Substitutions in a nanobody directed at a CBM2 domain-containing protein

The target was a CBM2 domain-containing protein.

Target sequence: MAVYSVVNSWSGGFQGSVEVMNHGTSPLNGWAVQWKPGTGTTIGSAWNGALTKGSDGSVTVRNVDHNRVINPDGSVTFGFTATSSGNNFPVGTIGCVG

Starting nanobody (both chains numbered sequentially): QVQLQESGGGLVQSGGSLRLSCAASRNISDFAWMGWYRQAPGNQRELVASILSNDNTDYVDSVKGRFTISRDIAENTVYLQMNSLNPEDTAVYYCKGRAVVNYEWEHYWGKGTQVTVSS

Co-folded model of the target and the binder:
């Protein structure tokens, strides 16, 4: 499960922070977060996660080696930058597969 | 600082209902995520139900159809309606909130409220 928040914003862009949390009772071994940014929003870069962009406009961020395992009740955090052509700053949740 | 305070726990017979409340000392719309956990003696604390800032909810399978999480922004309160209770629901129930403060994810826990379901 992943939850995100906008942590900084400026004209034409913003910085998001995502918390990926294991709500289960056994360790997750590998994780990925996928979502489709709102219209006019393009994800530029990510850190503490490996960014891949799909042809349909979707974005996937996968674990890197040092944060692959999430123990029960534990979490990892990754960040990203985005450009936006308007004031459309998505808030709330993003999908998670793990 | 942010404080979460649970109430509404108690002793109830099997088949009964309780409604738990989690009052926040600040605007609950500031939380990206809020949830209820429970911990029975000898067990790990487990997530029971969660609610997102867009009001999407999720539940563990053992409580689906019996428990309902909701929130009231005007009251700064998150609720857990627990119906059809059984002795396996006996636990201390905790409220939790998650928000970003100064670029860091912060987790806020309540102190817990005891729910005891007698057979």
């Amino acid at each position: 499960m992943a939850v995100y928040s906008v942590v900084n914003s400026w004209s034409g862009g913003f910085q998001g922070s995502v918390e990926v949390m294991n709500h289960g009772t056994s360790p997750l071994n590998g994780w990925a977060v996928q979502w489709k940014p709102g219209t006019g929003t393009t994800i530029g870069s990510a850190w503490n996660g490996a960014l891949t962009k799909g042809s349909d406009g979707s974005v996937t961020v996968r674990n890197v080696d040092h944060n692959r395992v999430i123990n029960p009740d534990g979490s990892v955090t990754f960040g990203f930058t985005a450009t936006s052509s308007g004031n459309n700053f998505p808030v709330g949740t993003i999908g998670c597969v793990g | 600082q942010v404080q979460l305070q649970e109430s509404g726990g108690g002793l109830v017979q099997s088949g009964g209902s309780l409604r738990l409340s989690c009052a926040a000392s600040r605007n609950i719309s500031d939380f990206a995520w809020m949830g209820w956990y429970r911990q029975a003696p000898g067990n790990q604390r487990e997530l029971v139900a969660s609610i997102l800032s867009n009001d999407n909810t999720d539940y563990v399978d053992s409580v689906k159809g019996r428990f309902t999480i909701s929130r009231d922004i005007a009251e700064n309160t998150v609720y857990l309606q627990m119906n059809s209770l059984n002795p396996e629901d006996t636990a201390v129930y905790y409220c939790k909130g998650r928000a970003v403060v100064n670029y860091e994810w912060e987790h806020y826990w309540g102190k817990g409220t005891q729910v005891t379901v007698s057979s």

All structures and effects on binding described here were computed, and none was measured experimentally.

1. The first trial modeled A32L, which appeared to impair binding. In the starting design, the initial template, A32 of CDR1 only grazed target V3 and Y4. With leucine, the binder could not be placed reliably on the target, possibly because the site had little room for a larger side chain.

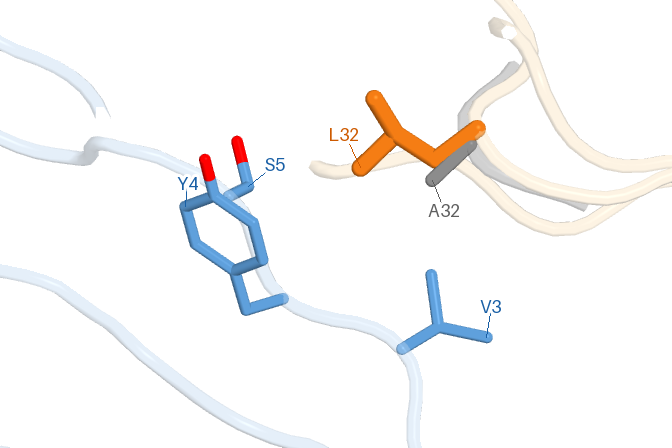
A32L beside target V3, Y4 and S5, with the old side chain in gray, the new one in orange and target residues in blue. Only one of the repeated predictions is pictured each time, with dashes for its possible hydrogen bonds; only those that persist from model to model count as bonds in the text.

2. For A32G+Y103W, the prediction was that binding deteriorated. Glycine removed the methyl group near target V3 and Y4, while tryptophan enlarged a CDR3 ring that had rested on target V7. No dependable complex emerged, so added loop flexibility and added bulk both remained possible causes.

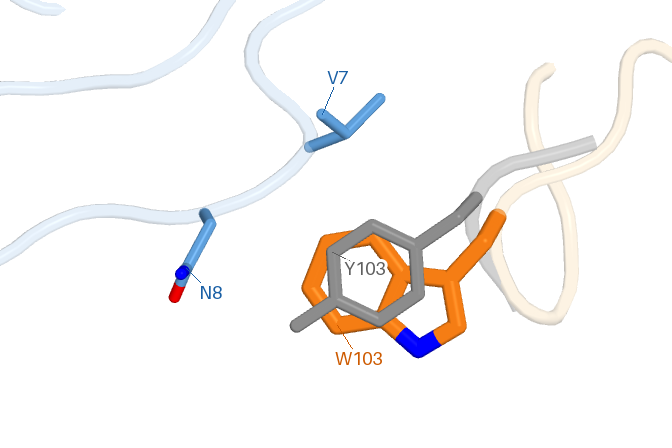
Y103W with target V7 and N8.

3. The A32K+H107P variant was computed to have reduced affinity. H107 in CDR3 had hydrogen-bonded to target E19 and lain against it. Proline could not donate that bond, and lysine brought a long, charged chain close to hydrophobic target V3. Either might have explained why the binding mode became uncertain.

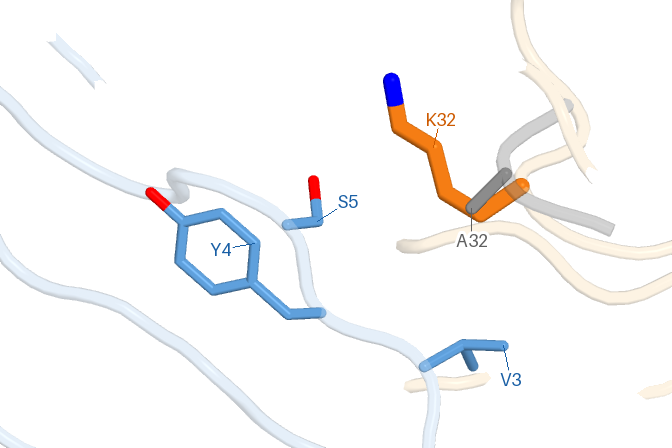
A32K with target V3, Y4 and S5.

4. After R98P, the binder was predicted to bind more loosely. R98 in CDR3 had formed a salt bridge with target E19 and leaned on target M21. The variant had no convincing bound arrangement, plausibly because proline offered the carboxylate no partner and also constrained the backbone at the base of the loop.

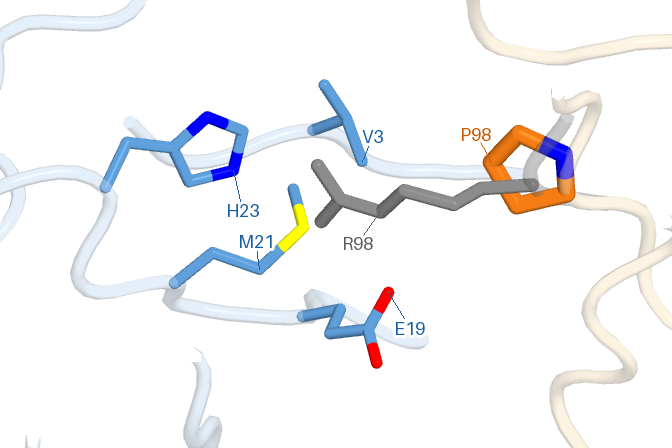
R98P with target V3, E19, M21 and H23.

5. Modeled next was R98H, which appeared to enhance binding. Histidine replaced the salt bridge to target E19 with a hydrogen bond and stayed against target M21, which binder W33 in CDR1 now reached as well. A compact polar ring may have satisfied the glutamate while letting its neighbors settle closer. This variant became the template.

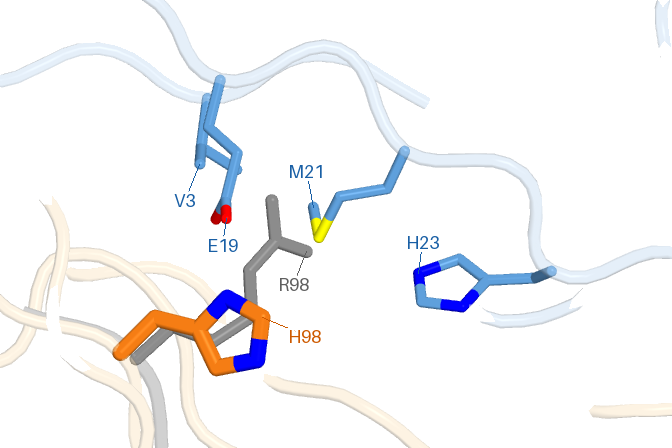
R98H with target V3, E19, M21 and H23.

6. With W105S+H107Q, predicted binding deteriorated sharply. W105 in CDR3 had spread across the target's strands at V3, Y4, S5, S17, V18, E19 and T77 and hydrogen-bonded to S17, while binder H107 had bonded to target E19. No reliable complex was obtained. Serine could not cover the surface of an indole ring, a likely cause, although the glutamine may have contributed.

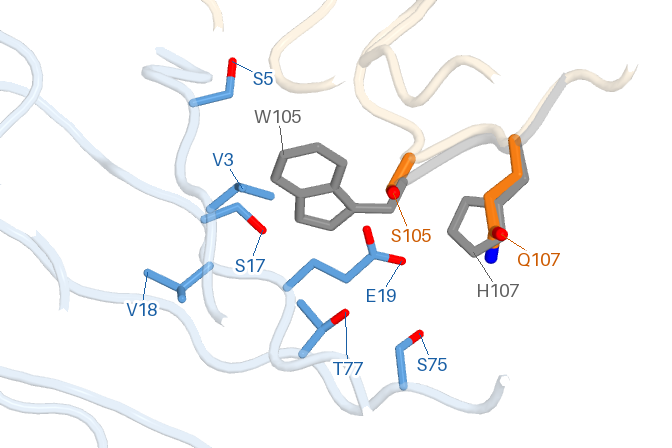
W105S+H107Q laid onto the template's pose, with target V3, S5, S17, V18, E19, S75 and T77.

7. In the modeled complex, S50T+V100I+Y103F was an affinity-reducing change. Position 50 in CDR2 remained at the fringe of target M1. In CDR3, I100 and F103 both kept contact with target V7, but the former lost valine's contact with target S5 and the latter lost tyrosine's with target N8. The more hydrophobic pair may have been less suited to these polar neighbors.

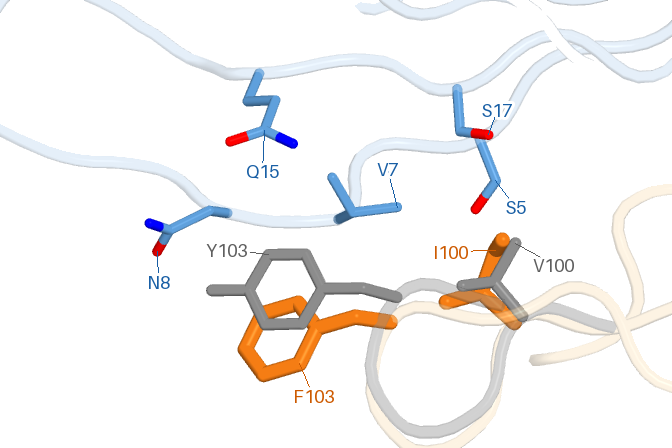
V100I+Y103F with target S5, V7, N8, Q15 and S17.

8. After S50T alone, the binder was expected to bind about as before. Serine had merely brushed target M1, and threonine made no persistent contact. The substitution was not retained, but its neutrality pointed to the CDR3 changes as the likelier source of the loss in trial 7.

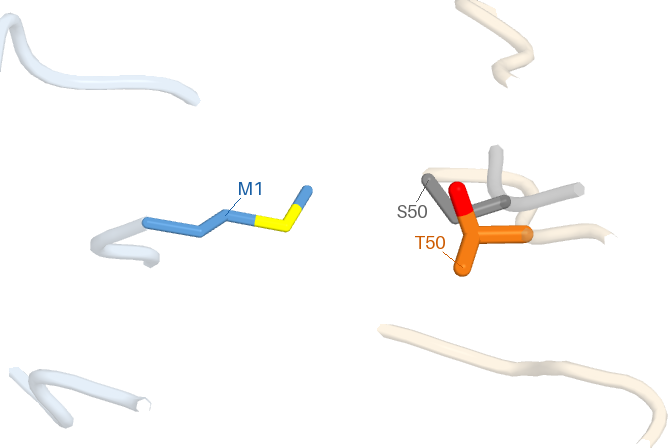
S50T with target M1.

9. When L52V+V100T was modeled, it appeared to strengthen binding. In CDR2, the shorter V52 kept contact with target V3 but gave up target M1. T100 preserved valine's packing against target S5 and V7 and added a hydrogen bond to S5, while binder Y103 gained a hydrogen bond to target N8 and contact with target Q15. Threonine, similar to valine in shape but carrying a hydroxyl, seemed well matched to this partly polar patch, though the trial did not separate the two substitutions. Both entered the template.

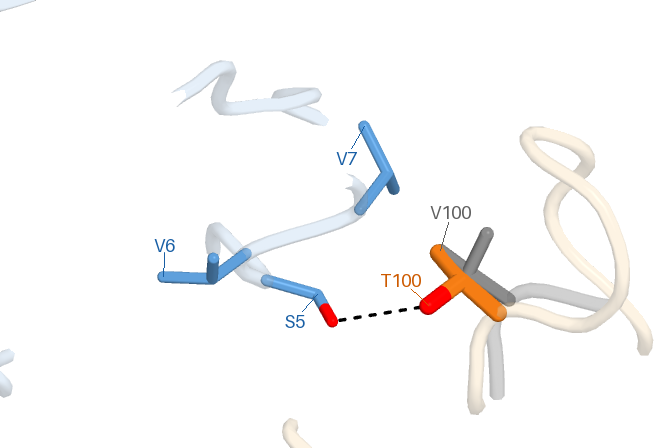
V100T with target S5, V6 and V7.

10. For D30S, computed binding held roughly steady. Neither aspartate nor serine at this CDR1 position engaged the target consistently, so removing the charge presumably mattered little to the interface. The template kept D30.

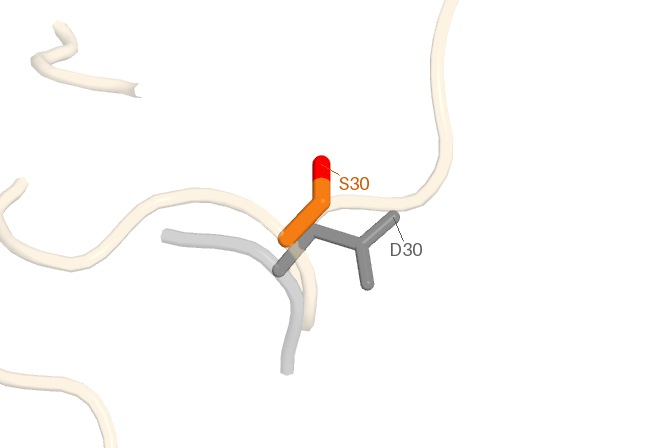
D30S, with no target residue near enough to be drawn.

11. The combination A32P+N54D+H98R was predicted to lower affinity. A32 had by now settled against target V3, whereas proline only skimmed that strand. In CDR2, N54 had hydrogen-bonded to target T93, a bond lost with aspartate, which lacked the amide donor. R98 recovered its salt bridge to target E19 and lay against target M21, but binder W33 lost M21. This mirrored trial 5 and suggested that arginine competed with the tryptophan for that methionine.

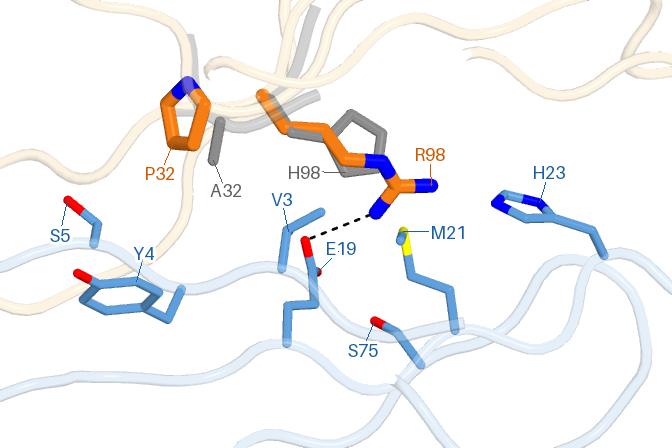
H98R+A32P with target V3, Y4, S5, E19, M21, H23 and S75.

12. After N56E+W105V+H107T, the binder was expected to bind far more loosely. N56 in CDR2 had been marginal to target T93, but the other substitutions removed the indole that bonded to target S17 and the imidazole that bonded to target E19. The variant found no well-defined position, perhaps because short, branched side chains could not reach across the strands as the rings had.

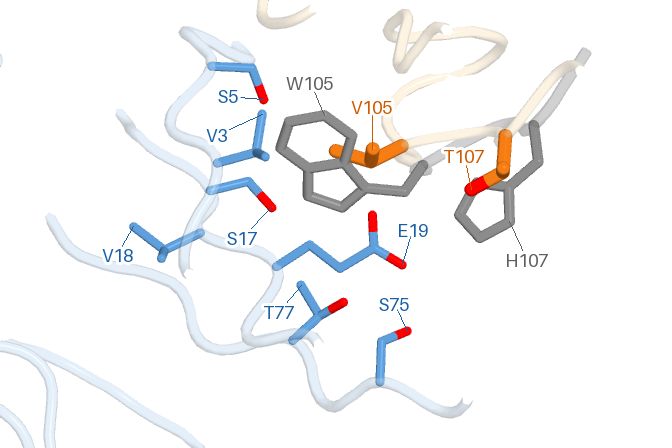
W105V+H107T with target V3, S5, S17, V18, E19, S75 and T77.

13. This trial modeled N54H+W105H, which appeared to impair binding severely. Binder N54 had bonded to target T93 and binder W105 to target S17, and the new complex was too uncertain to show whether either histidine did the same. Although position 54 may have shared responsibility, the result suggested that a smaller aromatic hydrogen-bond donor could not supply the broad packing of tryptophan.

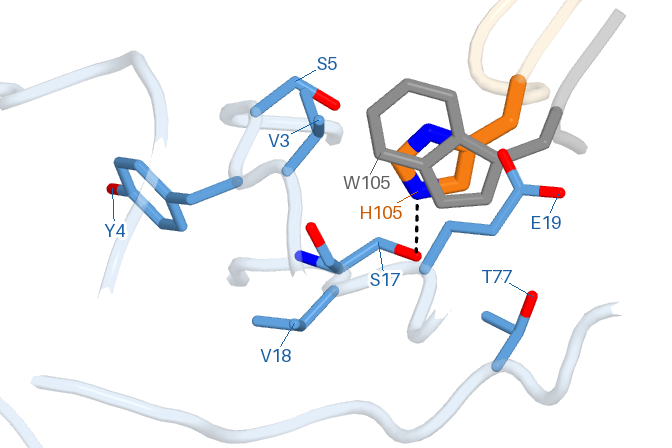
W105H with target V3, Y4, S5, S17, V18, E19 and T77.

14. For D58K+A99L+V101I, predicted binding improved. D58 in CDR2 had made no lasting contact, whereas lysine reached target M1, plausibly through its long aliphatic stem. Binder H107 also regained packing against target E19. Positions 99 and 101 in CDR3 had no stable target contact before or after, so any contribution from them was probably indirect. All three substitutions were carried into the template.

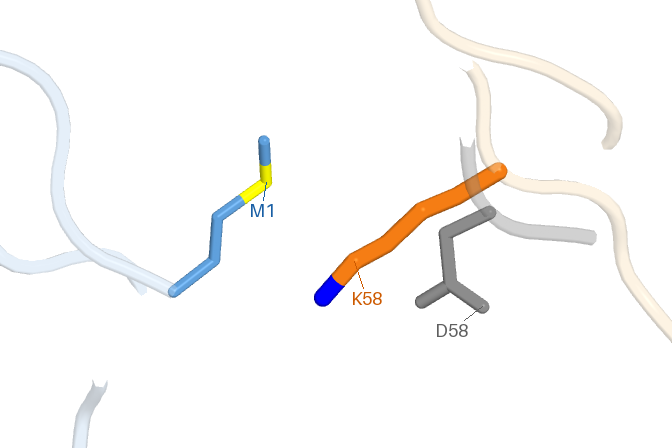
D58K with target M1.

15. By computation, W33N+T100D+H107K was a strongly affinity-reducing change. Binder W33 had covered target M1, V3, M21 and H23, a largely hydrophobic patch ill suited to a small, polar asparagine. The other substitutions placed charged side chains where T100 had bonded to target S5 and H107 to target E19. No trustworthy complex resulted, and the loss could not be apportioned.

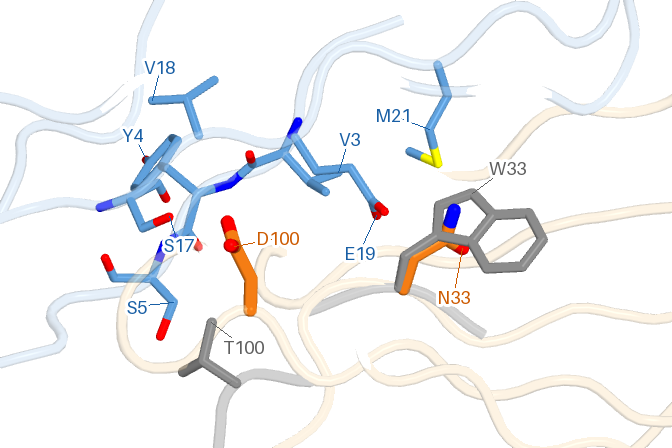
W33N+T100D laid onto the template's pose, with target V3, Y4, S5, S17, V18, E19 and M21.

16. After T100A, the binder was predicted to bind much more weakly. Alanine lost the hydrogen bond to target S5 and scarcely reached either S5 or V7. Binder Y103 also shifted, leaving target N8 for contact with target W47 and a backbone hydrogen bond to target S17. This single substitution showed the importance of T100 in the models, and suggested that it both gripped the strand and positioned the neighboring tyrosine.

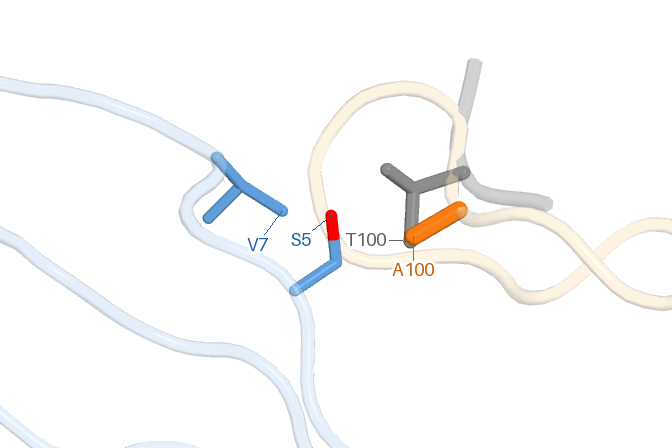
T100A with target S5 and V7.

17. Modeling of N54Y+T100A+Y103F indicated impaired binding. Binder position 54, only lightly touching target V91 in this template, stayed peripheral as tyrosine. A100 again lost the bond to target S5. F103, lacking the hydroxyl, lost target N8 but kept V7 and Q15, and gained target S17 and W47, with a backbone hydrogen bond to S17. Binder H107 no longer lay against target E19. The decline was milder than with T100A alone, for reasons the contacts did not make clear.

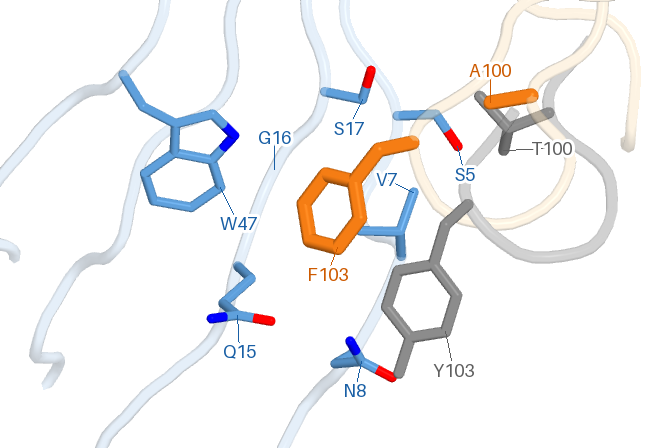
Y103F+T100A with target S5, V7, N8, Q15, G16, S17 and W47.

18. With N54W+H107Y, computed binding deteriorated. W54 came to rest on target V91, and Y107 kept both the hydrogen bond and the packing with target E19 while adding a bond to target S75. The contacts therefore did not explain the outcome, and showed that a richer set of interactions did not guarantee a better prediction.

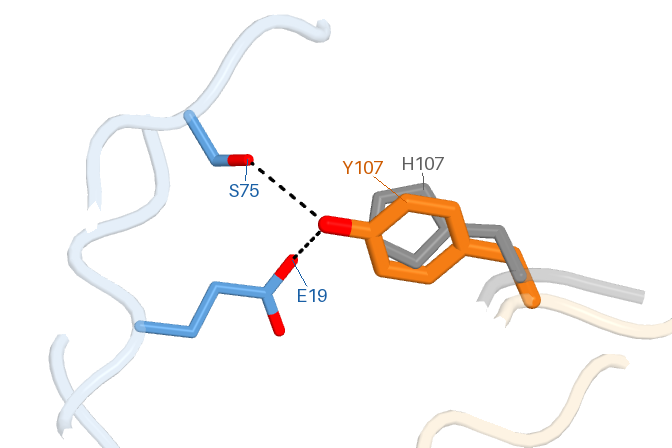
H107Y with target E19 and S75.

The best design was the template established in trial 14, which carried L52V+D58K+R98H+A99L+V100T+V101I. It was predicted to bind far better than the starting nanobody, and its interface was modeled with confidence.

Final sequence: QVQLQESGGGLVQSGGSLRLSCAASRNISDFAWMGWYRQAPGNQRELVASIVSNDNTKYVDSVKGRFTISRDIAENTVYLQMNSLNPEDTAVYYCKGHLTINYEWEHYWGKGTQVTVSS

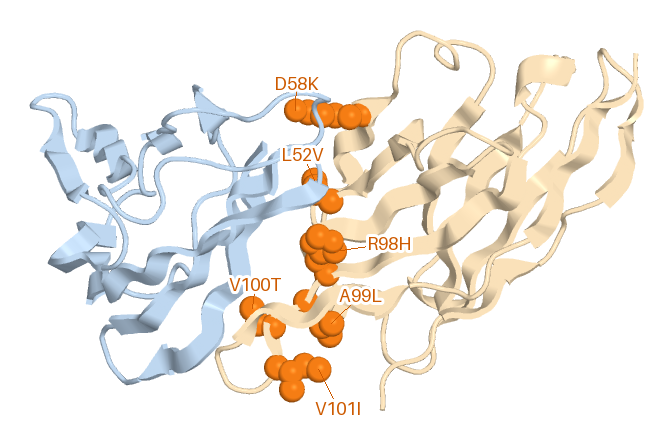
The whole final complex, with the target in pale blue, the binder in pale orange and side chains that differ from the start as orange spheres.

Overall, the predictions favored a binder whose CDR3 lay across the target's strands and combined close packing with hydrogen bonds. At its center was W105, covering the surface around target V3, S5, S17 and E19. Beside it, the preferred side chains were a small, branched hydroxyl residue, T100, for target S5 and V7, and a hydroxyl-bearing ring, Y103, for target V7, N8 and Q15. Target E19 was best served by the compact polar rings of binder H98 and H107, with histidine preferred at 98 even over a salt-bridging arginine. The patch of target M1, V3, M21 and H23 was matched by the large aromatic W33, supported by binder A32, K58 and framework L47.

The predictions argued against proline at binder position 98, leucine at 32 and alanine at 100, each tested alone. Every variant that replaced W33, Y103, W105 or H107 also fared worse, as did the other replacements of A32, and losses were consistently large when either tryptophan gave way to a smaller residue, although this evidence came from combined substitutions. Modest changes at binder positions 30 and 50, which had little or no contact with the target, offered no predicted gain.